The target is a CARD domain-containing protein from bacteria, and the sequence used may be one domain of it. The binder is a nanobody of 119 residues. Residues are numbered sequentially along each chain as shown, not by an antibody scheme.

Target sequence: MASIRRLKKDINYLTDEIVQHGLLINLLYQDVEDKVKDILETALEDRKELMQRVCAKKQTKGVYKQIRKDLIEKVDSSFEKLAELTK

Starting nanobody: QVQLVESGGGLVQAGGSLRLSCTASGRTSSIYLTAWFRQAPGKEREFLATVAGTNGRTYYMDSVKGRFTISRDKGKNTVYLQMDSLKPEDTAVYYCTAVTRLNLFDYYWGQGTQVTVSS

Co-folded model of the target and the binder:
Amino acid sequence: MASIRRLKKDINYLTDEIVQHGLLINLLYQDVEDKVKDILETALEDRKELMQRVCAKKQTKGVYKQIRKDLIEKVDSSFEKLAELTK
Amino acid sequence: QVQLVESGGGLVQAGGSLRLSCTASGRTSSIYLTAWFRQAPGKEREFLATVAGTNGRTYYMDSVKGRFTISRDKGKNTVYLQMDSLKPEDTAVYYCTAVTRLNLFDYYWGQGTQVTVSS
């Protein structure tokens, strides 16, 4: 199950990158704290949901490919929202 | 859950150097980010530099870039701020702060260490 272990690591790694980037934005920009909090809370909830799907007992064919696709889409969305705060 | 203690402050001549330490205790493996701030008398607290707890990535404000270096020693739970080419306007109380995975919106602060740069 090396590919499952890699997917779990990627979910955590990319979520950590979002959080660290959001915390930096909160240090650099004024009046963004509430928006940063909302974005980071969403990212943490996305991590929770993706990990639950990875760890589910019954898995369908192609589910890990779909989870990875969803991970990338959610991460891109979070970074886009953070980038909007810097304009 | 995390306690931070700064050390290494003191009196130094302009052009001199000083290394500050921020030593963490408690649930140190949960630290996402450590940062250095300073506050001069009568001024607002100023962000200086940060280092990520997970990948070691650093960021510096322009006011200190090239003069200050942030680094970490994970084995000692310590983050350093090397300050070179010090100026009288660097005189301030220097604080480290950390945020953890458990409470992303709560920052832990140290007590601060005084740095005084004489002309």

The nanobody sits on a helical face of the target. At the centre, its framework residues F37, F47 and M61, with Y59 of CDR2 and Y107 of CDR3, pack against target leucines L24, L27 and L28. V99 covers target L23. At one edge, Y32 of CDR1 hydrogen-bonds to target D16 and packs on D16 and V19, while CDR2 supplies polar contacts: T54 to Q20, N55 to E17, and a salt bridge from R57 to E17. At the other edge, F105 of CDR3 lies on target K37 and L40, and L104 on V19. All structures and binding effects here are computed; none has been measured.

### Step 1: N55D + R101H

N55, in CDR2, hydrogen-bonds to target E17. R101, in CDR3, only grazes target D16. The N55D + R101H variant is predicted to lose affinity for the target, so the starting design remains the running best. The model gives no reliable placement for either new side chain. One plausible reason is charge: D55 would bring a second acid close to E17.

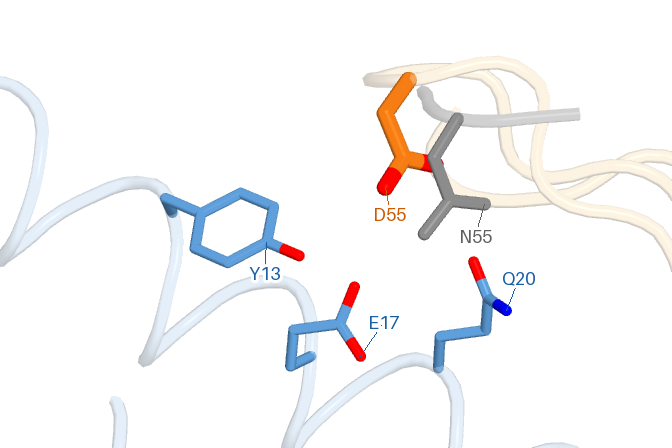
Close-up of N55D with target residues Y13, E17 and Q20; the old side chain is gray, the new one orange and the target blue. The close-ups each come from a single predicted structure, whose polar contacts are dashed; the text goes by what most predictions agree on, which may be fewer bonds.

### Step 2: L33G + T54S

L33, in CDR1, lightly touches target Q20, L23 and L27; T54, in CDR2, hydrogen-bonds to Q20. As a result of L33G + T54S, predicted affinity decreases, and the starting design is kept. The variant's contacts cannot be read with confidence. Glycine has no side chain to offer the leucines, which may contribute to the loss.

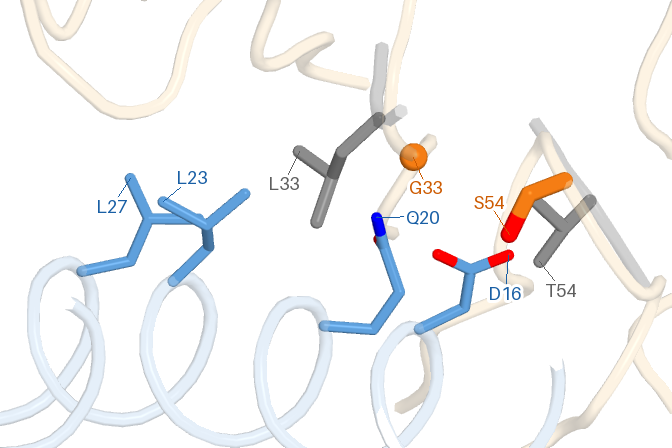
Close-up of L33G and T54S with target residues D16, Q20, L23 and L27.

### Step 3: R57Y + Y107R

R57, in CDR2, forms the salt bridge with target E17, and Y107, in CDR3, packs on target L27. Once R57Y + Y107R is introduced, the binder becomes a weaker one by prediction, and the starting design still leads. The new contacts are unresolved. A likely factor is that R107 would set a charged chain against a leucine where an aromatic ring had been.

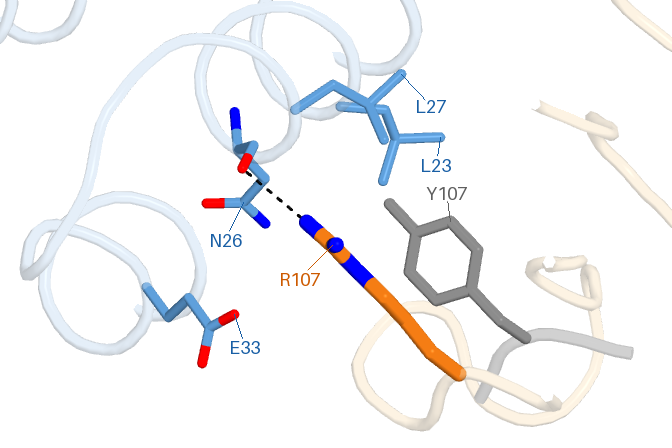
Close-up of Y107R with target residues L23, N26, L27 and E33.

### Step 4: A52D + V99G

A52, in CDR2, packs on target Q20, and V99, in CDR3, packs on target L23. It would seem that A52D + V99G leaves predicted affinity for the target far lower, and neither mutation is carried forward. No trustworthy contacts emerge for the pair. The change gives up V99's apolar side chain and puts a charge in place of a small methyl group; either could hurt, and the step does not separate them.

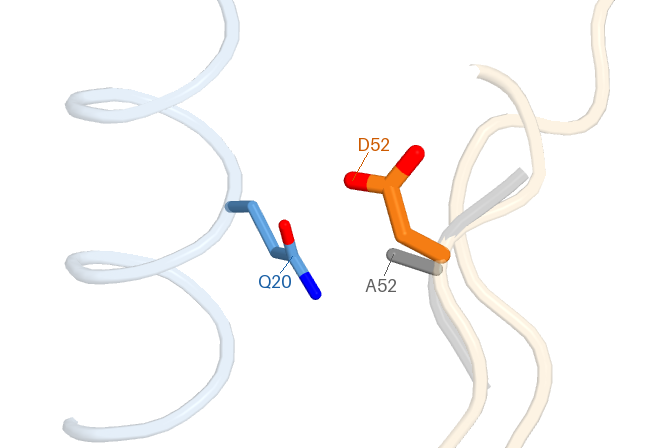
Close-up of A52D with target residue Q20.

### Step 5: Y32H + T54D

Y32 hydrogen-bonds to target D16 and packs on D16 and V19, while T54 hydrogen-bonds to target Q20. By the model's reckoning, the Y32H + T54D variant is a far weaker binder than the running best, which is still the starting design. Its own pose is too uncertain to interpret. Histidine's smaller, more polar ring probably covers V19 less well than tyrosine's, though the share due to T54D is unknown.

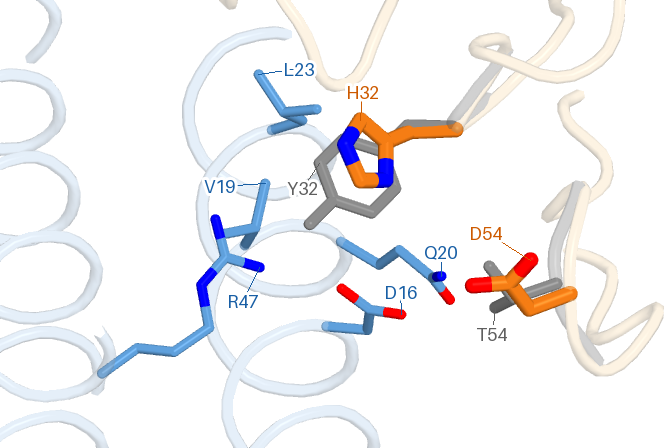
Y32H and T54D, laid onto the earlier design's pose, with target residues D16, V19, Q20, L23 and R47.

### Step 6: Y32W + F105Y

Y32 has the contacts just described; F105, in CDR3, packs on target K37 and L40. The Y32W + F105Y variant binds the target worse, probably, according to the prediction, and the starting design stays in place. The model leaves both new side chains without a dependable position. Both replacements are still aromatic, so losing aromatic character is not the explanation; the larger tryptophan may simply fit poorly.

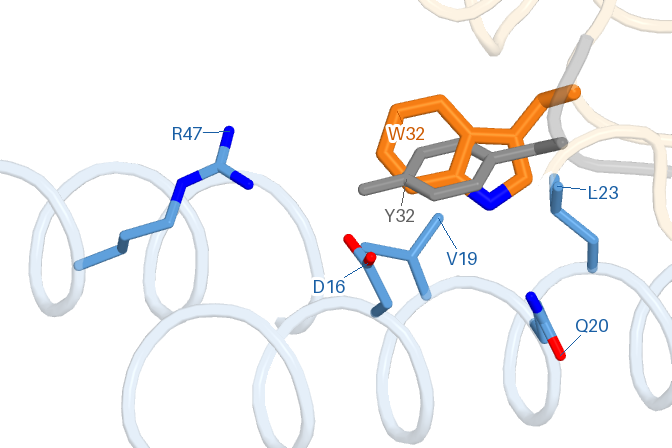
Close-up of Y32W with target residues D16, V19, Q20, L23 and R47.

### Step 7: L104I + Y107W

L104, in CDR3, packs on target V19, and Y107 packs on target L27. The L104I + Y107W variant is predicted to gain affinity for the target, and it becomes the running best with both mutations. I104 now reaches L40 as well as V19, and W107 covers L23 as well as L27. R101 forms a salt bridge with D16, although it also comes near the like-charged R47, and V99 gives up its packing on L23. The broader apolar surface of tryptophan plausibly helps, but the two mutations are not separated here.

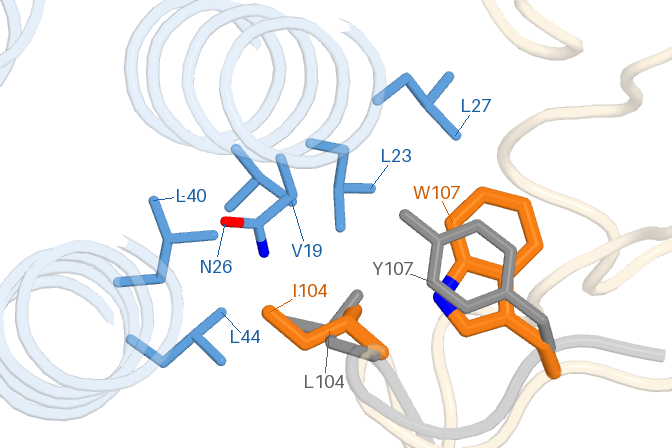
Close-up of L104I and Y107W with target residues V19, L23, N26, L27, L40 and L44.

### Step 8: V99T + I104L

In the running best, V99 makes only slight contact with target L23, and I104 packs on target V19 and L40. As a result of V99T + I104L, predicted affinity holds, and the running best is left unchanged. T99 touches L23 as lightly as valine did. L104 keeps V19 but not L40, and F105 no longer packs on E41. Leucine and isoleucine are similar in size and equally apolar, which may be why the exchange costs so little.

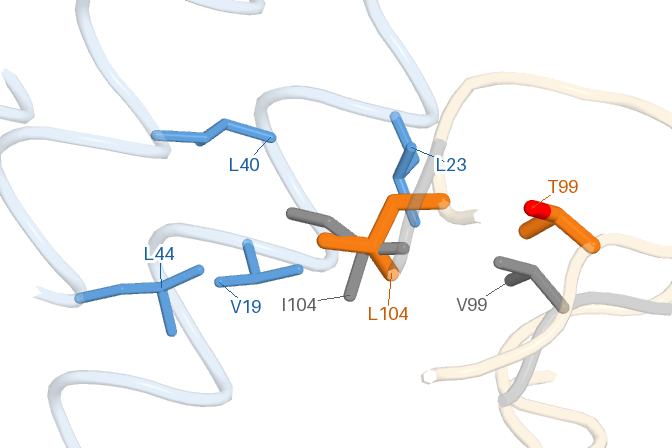
Close-up of V99T and I104L with target residues V19, L23, L40 and L44.

### Step 9: L33W + R57K

L33 skims target L23 and L27, and R57 holds its salt bridge with target E17. Once L33W + R57K is introduced, the binder becomes a weaker one in the model's prediction, so both mutations are dropped. W33 actually packs on Q20, L23 and L27, and K57 preserves the salt bridge, while Y32 loses its packing on L23. The listed contacts do not account for the loss; crowding by the bulky W33 is one possibility.

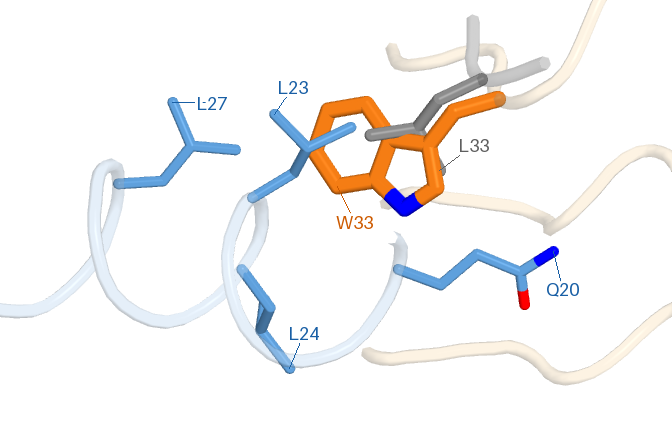
Close-up of L33W with target residues Q20, L23, L24 and L27.

### Step 10: V99T + F105N

V99 again lies lightly against target L23, and F105 packs on target K37, L40 and E41. It would seem that V99T + F105N leaves predicted affinity for the target lower, and the running best stands. T99 packs on L23 and T54 gains packing on D16, but N105 makes only faint contact with E33 and K37, and I104 loses V19. The likely reason is that small, polar asparagine cannot replace the phenylalanine ring, especially over L40.

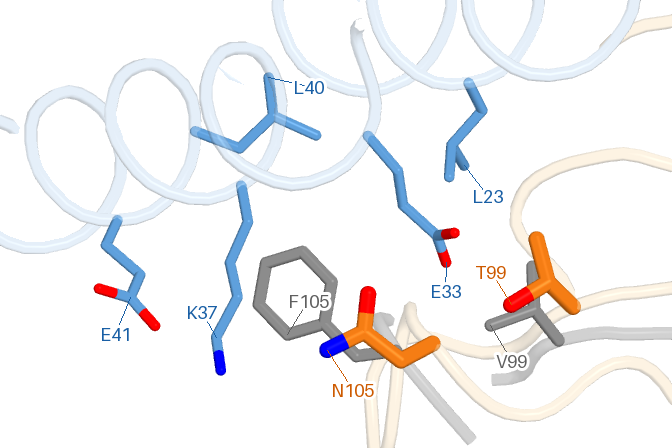
Close-up of V99T and F105N with target residues L23, E33, K37, L40 and E41.

### Step 11: T54D + R57A

T54 hydrogen-bonds to target Q20, and R57 forms the salt bridge with target E17. By the model's reckoning, the T54D + R57A variant is as good a predicted binder as the running best, which is retained. D54 has no steady partner and A57 only brushes Q20. The N55 bond to E17 and Y32's packing on V19 also disappear, while R101 is no longer close to R47. In exchange, L33, A35 and T50 pack on L27, and this added apolar contact may offset the polar losses.

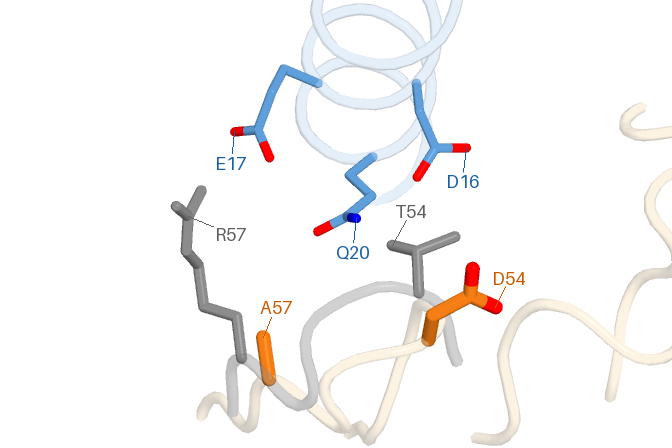
Close-up of T54D and R57A with target residues D16, E17 and Q20.

### Step 12: N55S + R101Y

N55 hydrogen-bonds to target E17 and Q20. R101 forms a salt bridge with target D16, with R47 nearby. The N55S + R101Y variant binds the target worse, probably, as the model predicts, and neither mutation is adopted. S55 barely reaches E17 and Q20, and Y101 finds no steady contact. Serine is shorter than asparagine, and tyrosine has no positive charge to pair with D16; either loss could matter.

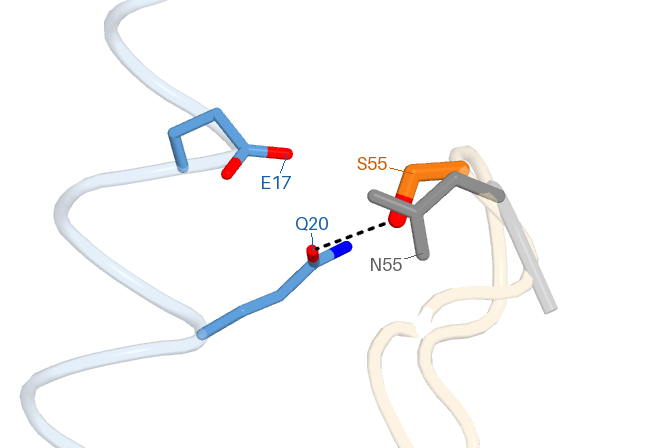
Close-up of N55S with target residues E17 and Q20.

### Step 13: L33M + T54S

L33 lightly meets target L23 and L27, and T54 hydrogen-bonds to target Q20. The L33M + T54S variant is predicted to keep the affinity of the running best, which is not replaced. M33 packs on Q20 and L23, and S54 retains the bond to Q20. Both exchanges preserve the general character of the side chain, which probably explains the small effect.

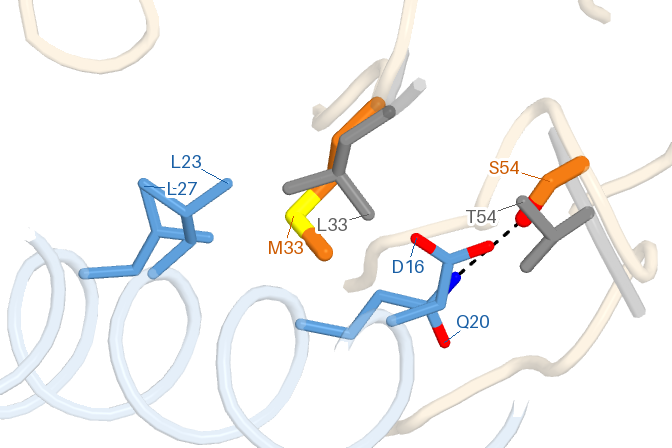
Close-up of L33M and T54S with target residues D16, Q20, L23 and L27.

### Step 14: Y32F + T54S

Y32 hydrogen-bonds to target D16 and packs on D16, V19 and L23; T54 hydrogen-bonds to target Q20. As a result of Y32F + T54S, predicted affinity increases, and both mutations join the running best. F32 gives up the hydrogen bond but keeps all the packing and adds Q20. S54 merely brushes D16, while R57 gains packing on Q20. A likely reason is that an aromatic ring without a hydroxyl suits the apolar V19 and L23, though the pair is not separated.

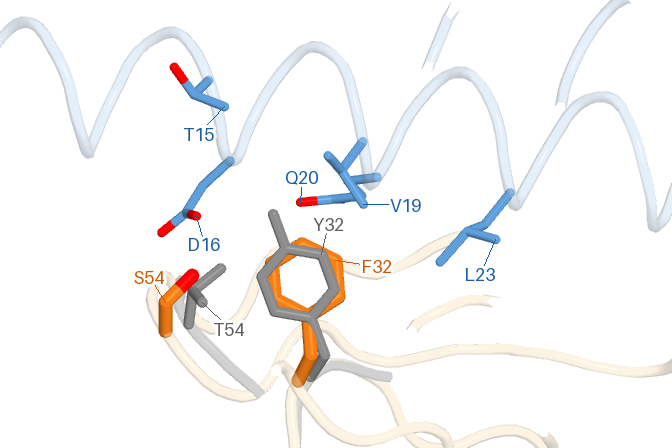
Close-up of Y32F and T54S with target residues T15, D16, V19, Q20 and L23.

### Step 15: A52T + R101H

A52 packs on target Q20, and R101 forms its salt bridge with target D16 near R47. Once A52T + R101H is introduced, the binder becomes a weaker one by prediction, and the running best continues without them. T52 still packs on Q20, but H101 has no steady contact. The missing salt bridge is the most visible loss and a reasonable explanation, since histidine is mostly uncharged at neutral pH.

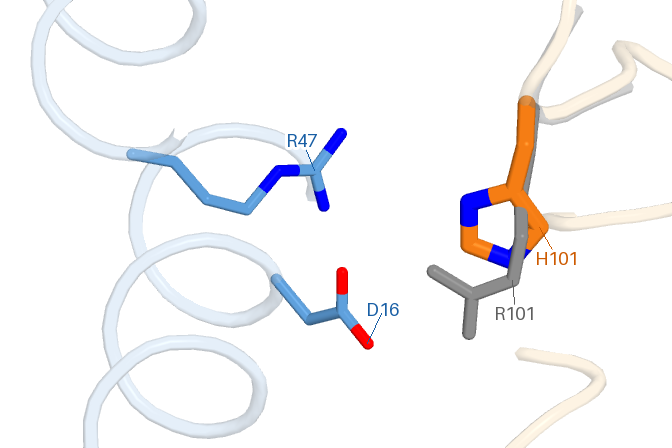
Close-up of R101H with target residues D16 and R47.

### Step 16: R101K + F105Q

R101 forms the salt bridge with target D16, and F105 packs on target K37, L40 and E41. It would seem that R101K + F105Q leaves predicted affinity for the target far lower, so both are discarded. The model offers no firm arrangement for the new side chains. Replacing an apolar ring with polar glutamine probably costs packing on L40; lysine keeps the positive charge, so its part in the loss is unclear.

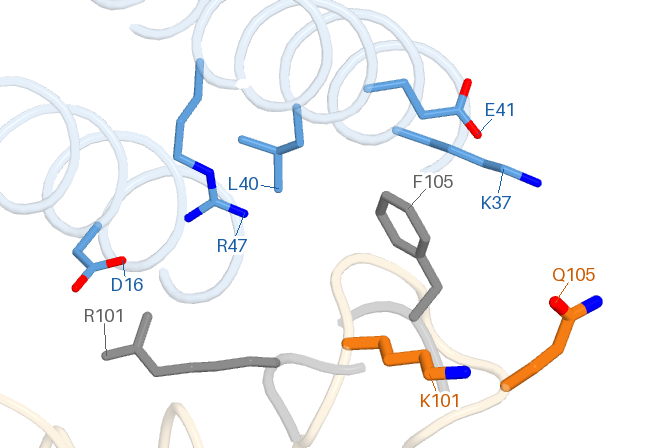
R101K and F105Q, laid onto the earlier design's pose, with target residues D16, K37, L40, E41 and R47.

### Step 17: Y59F + I104L

Y59, in CDR2, packs on target L24 and L28, and I104 packs on target V19, L40 and L44. By the model's reckoning, the Y59F + I104L variant is a stronger predicted binder than the running best, and both mutations are carried forward. F59 keeps the same two leucines; L104 keeps only V19. L33 gains packing on L23, while R57 loses Q20. The contacts explain little of the gain, but dropping a hydroxyl beside two leucines may help.

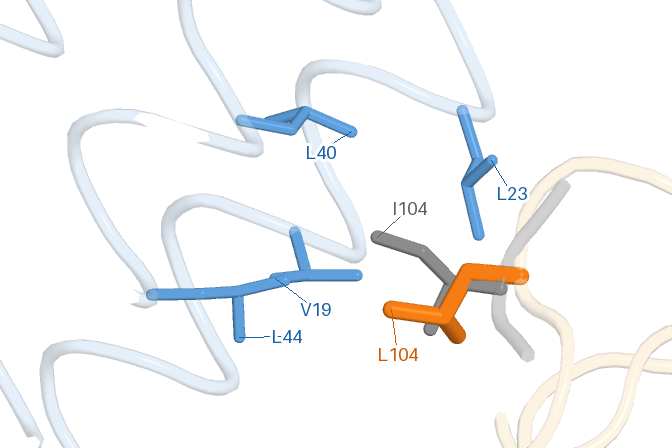
Close-up of I104L with target residues V19, L23, L40 and L44.

### The final design and what the target wants

The last running best is the overall best, and its predicted affinity is far above that of the starting design. It differs from the start by Y32F, T54S, Y59F and Y107W; position 104 is leucine again. Confidence in its predicted interface is moderate.

Final nanobody: QVQLVESGGGLVQAGGSLRLSCTASGRTSSIFLTAWFRQAPGKEREFLATVAGSNGRTFYMDSVKGRFTISRDKGKNTVYLQMDSLKPEDTAVYYCTAVTRLNLFDWYWGQGTQVTVSS

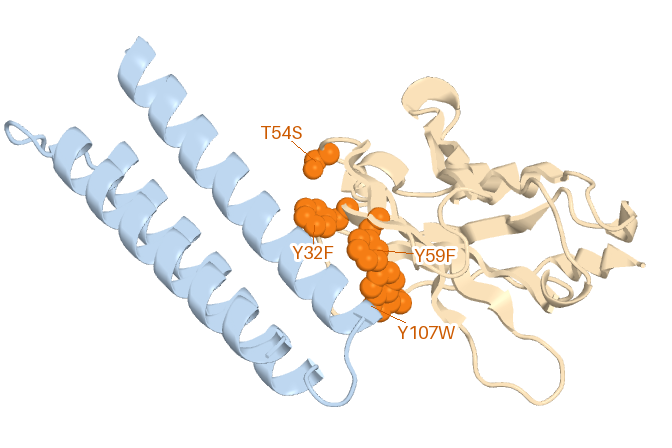
The whole final complex, with the target pale blue, the binder pale orange and the side chains that differ from the start shown as orange spheres.

The predictions favor a binder that lays apolar and aromatic side chains over the target's leucine-rich helices and places a few polar groups at the edge. Binder position 107 favors a broad aromatic ring over L27, and 59 a phenylalanine over L24 and L28. Position 32 favors phenylalanine near V19 and L23; histidine and tryptophan both appear in weaker variants. Position 105 favors phenylalanine on K37 and L40, since every variant that replaces it is predicted to be weaker. Position 104 accepts leucine or isoleucine. These preferences are inferred from paired mutations, so none is proven alone.

Among the polar positions, arginine at 101, facing D16, and asparagine at 55, facing E17 and Q20, are the safest choices: every variant that changes either is predicted to be weaker. The R57 salt bridge to E17 looks useful but not essential, because T54D + R57A holds. Position 54 is tolerant, with its outcome depending on the accompanying mutation. Position 33 appears to accept leucine or methionine, while glycine and tryptophan occur only in weaker variants.

The predictions advise against polar replacements at 105, a charged residue at 107, and changes to the small alanine at 52, with the same caution about paired mutations.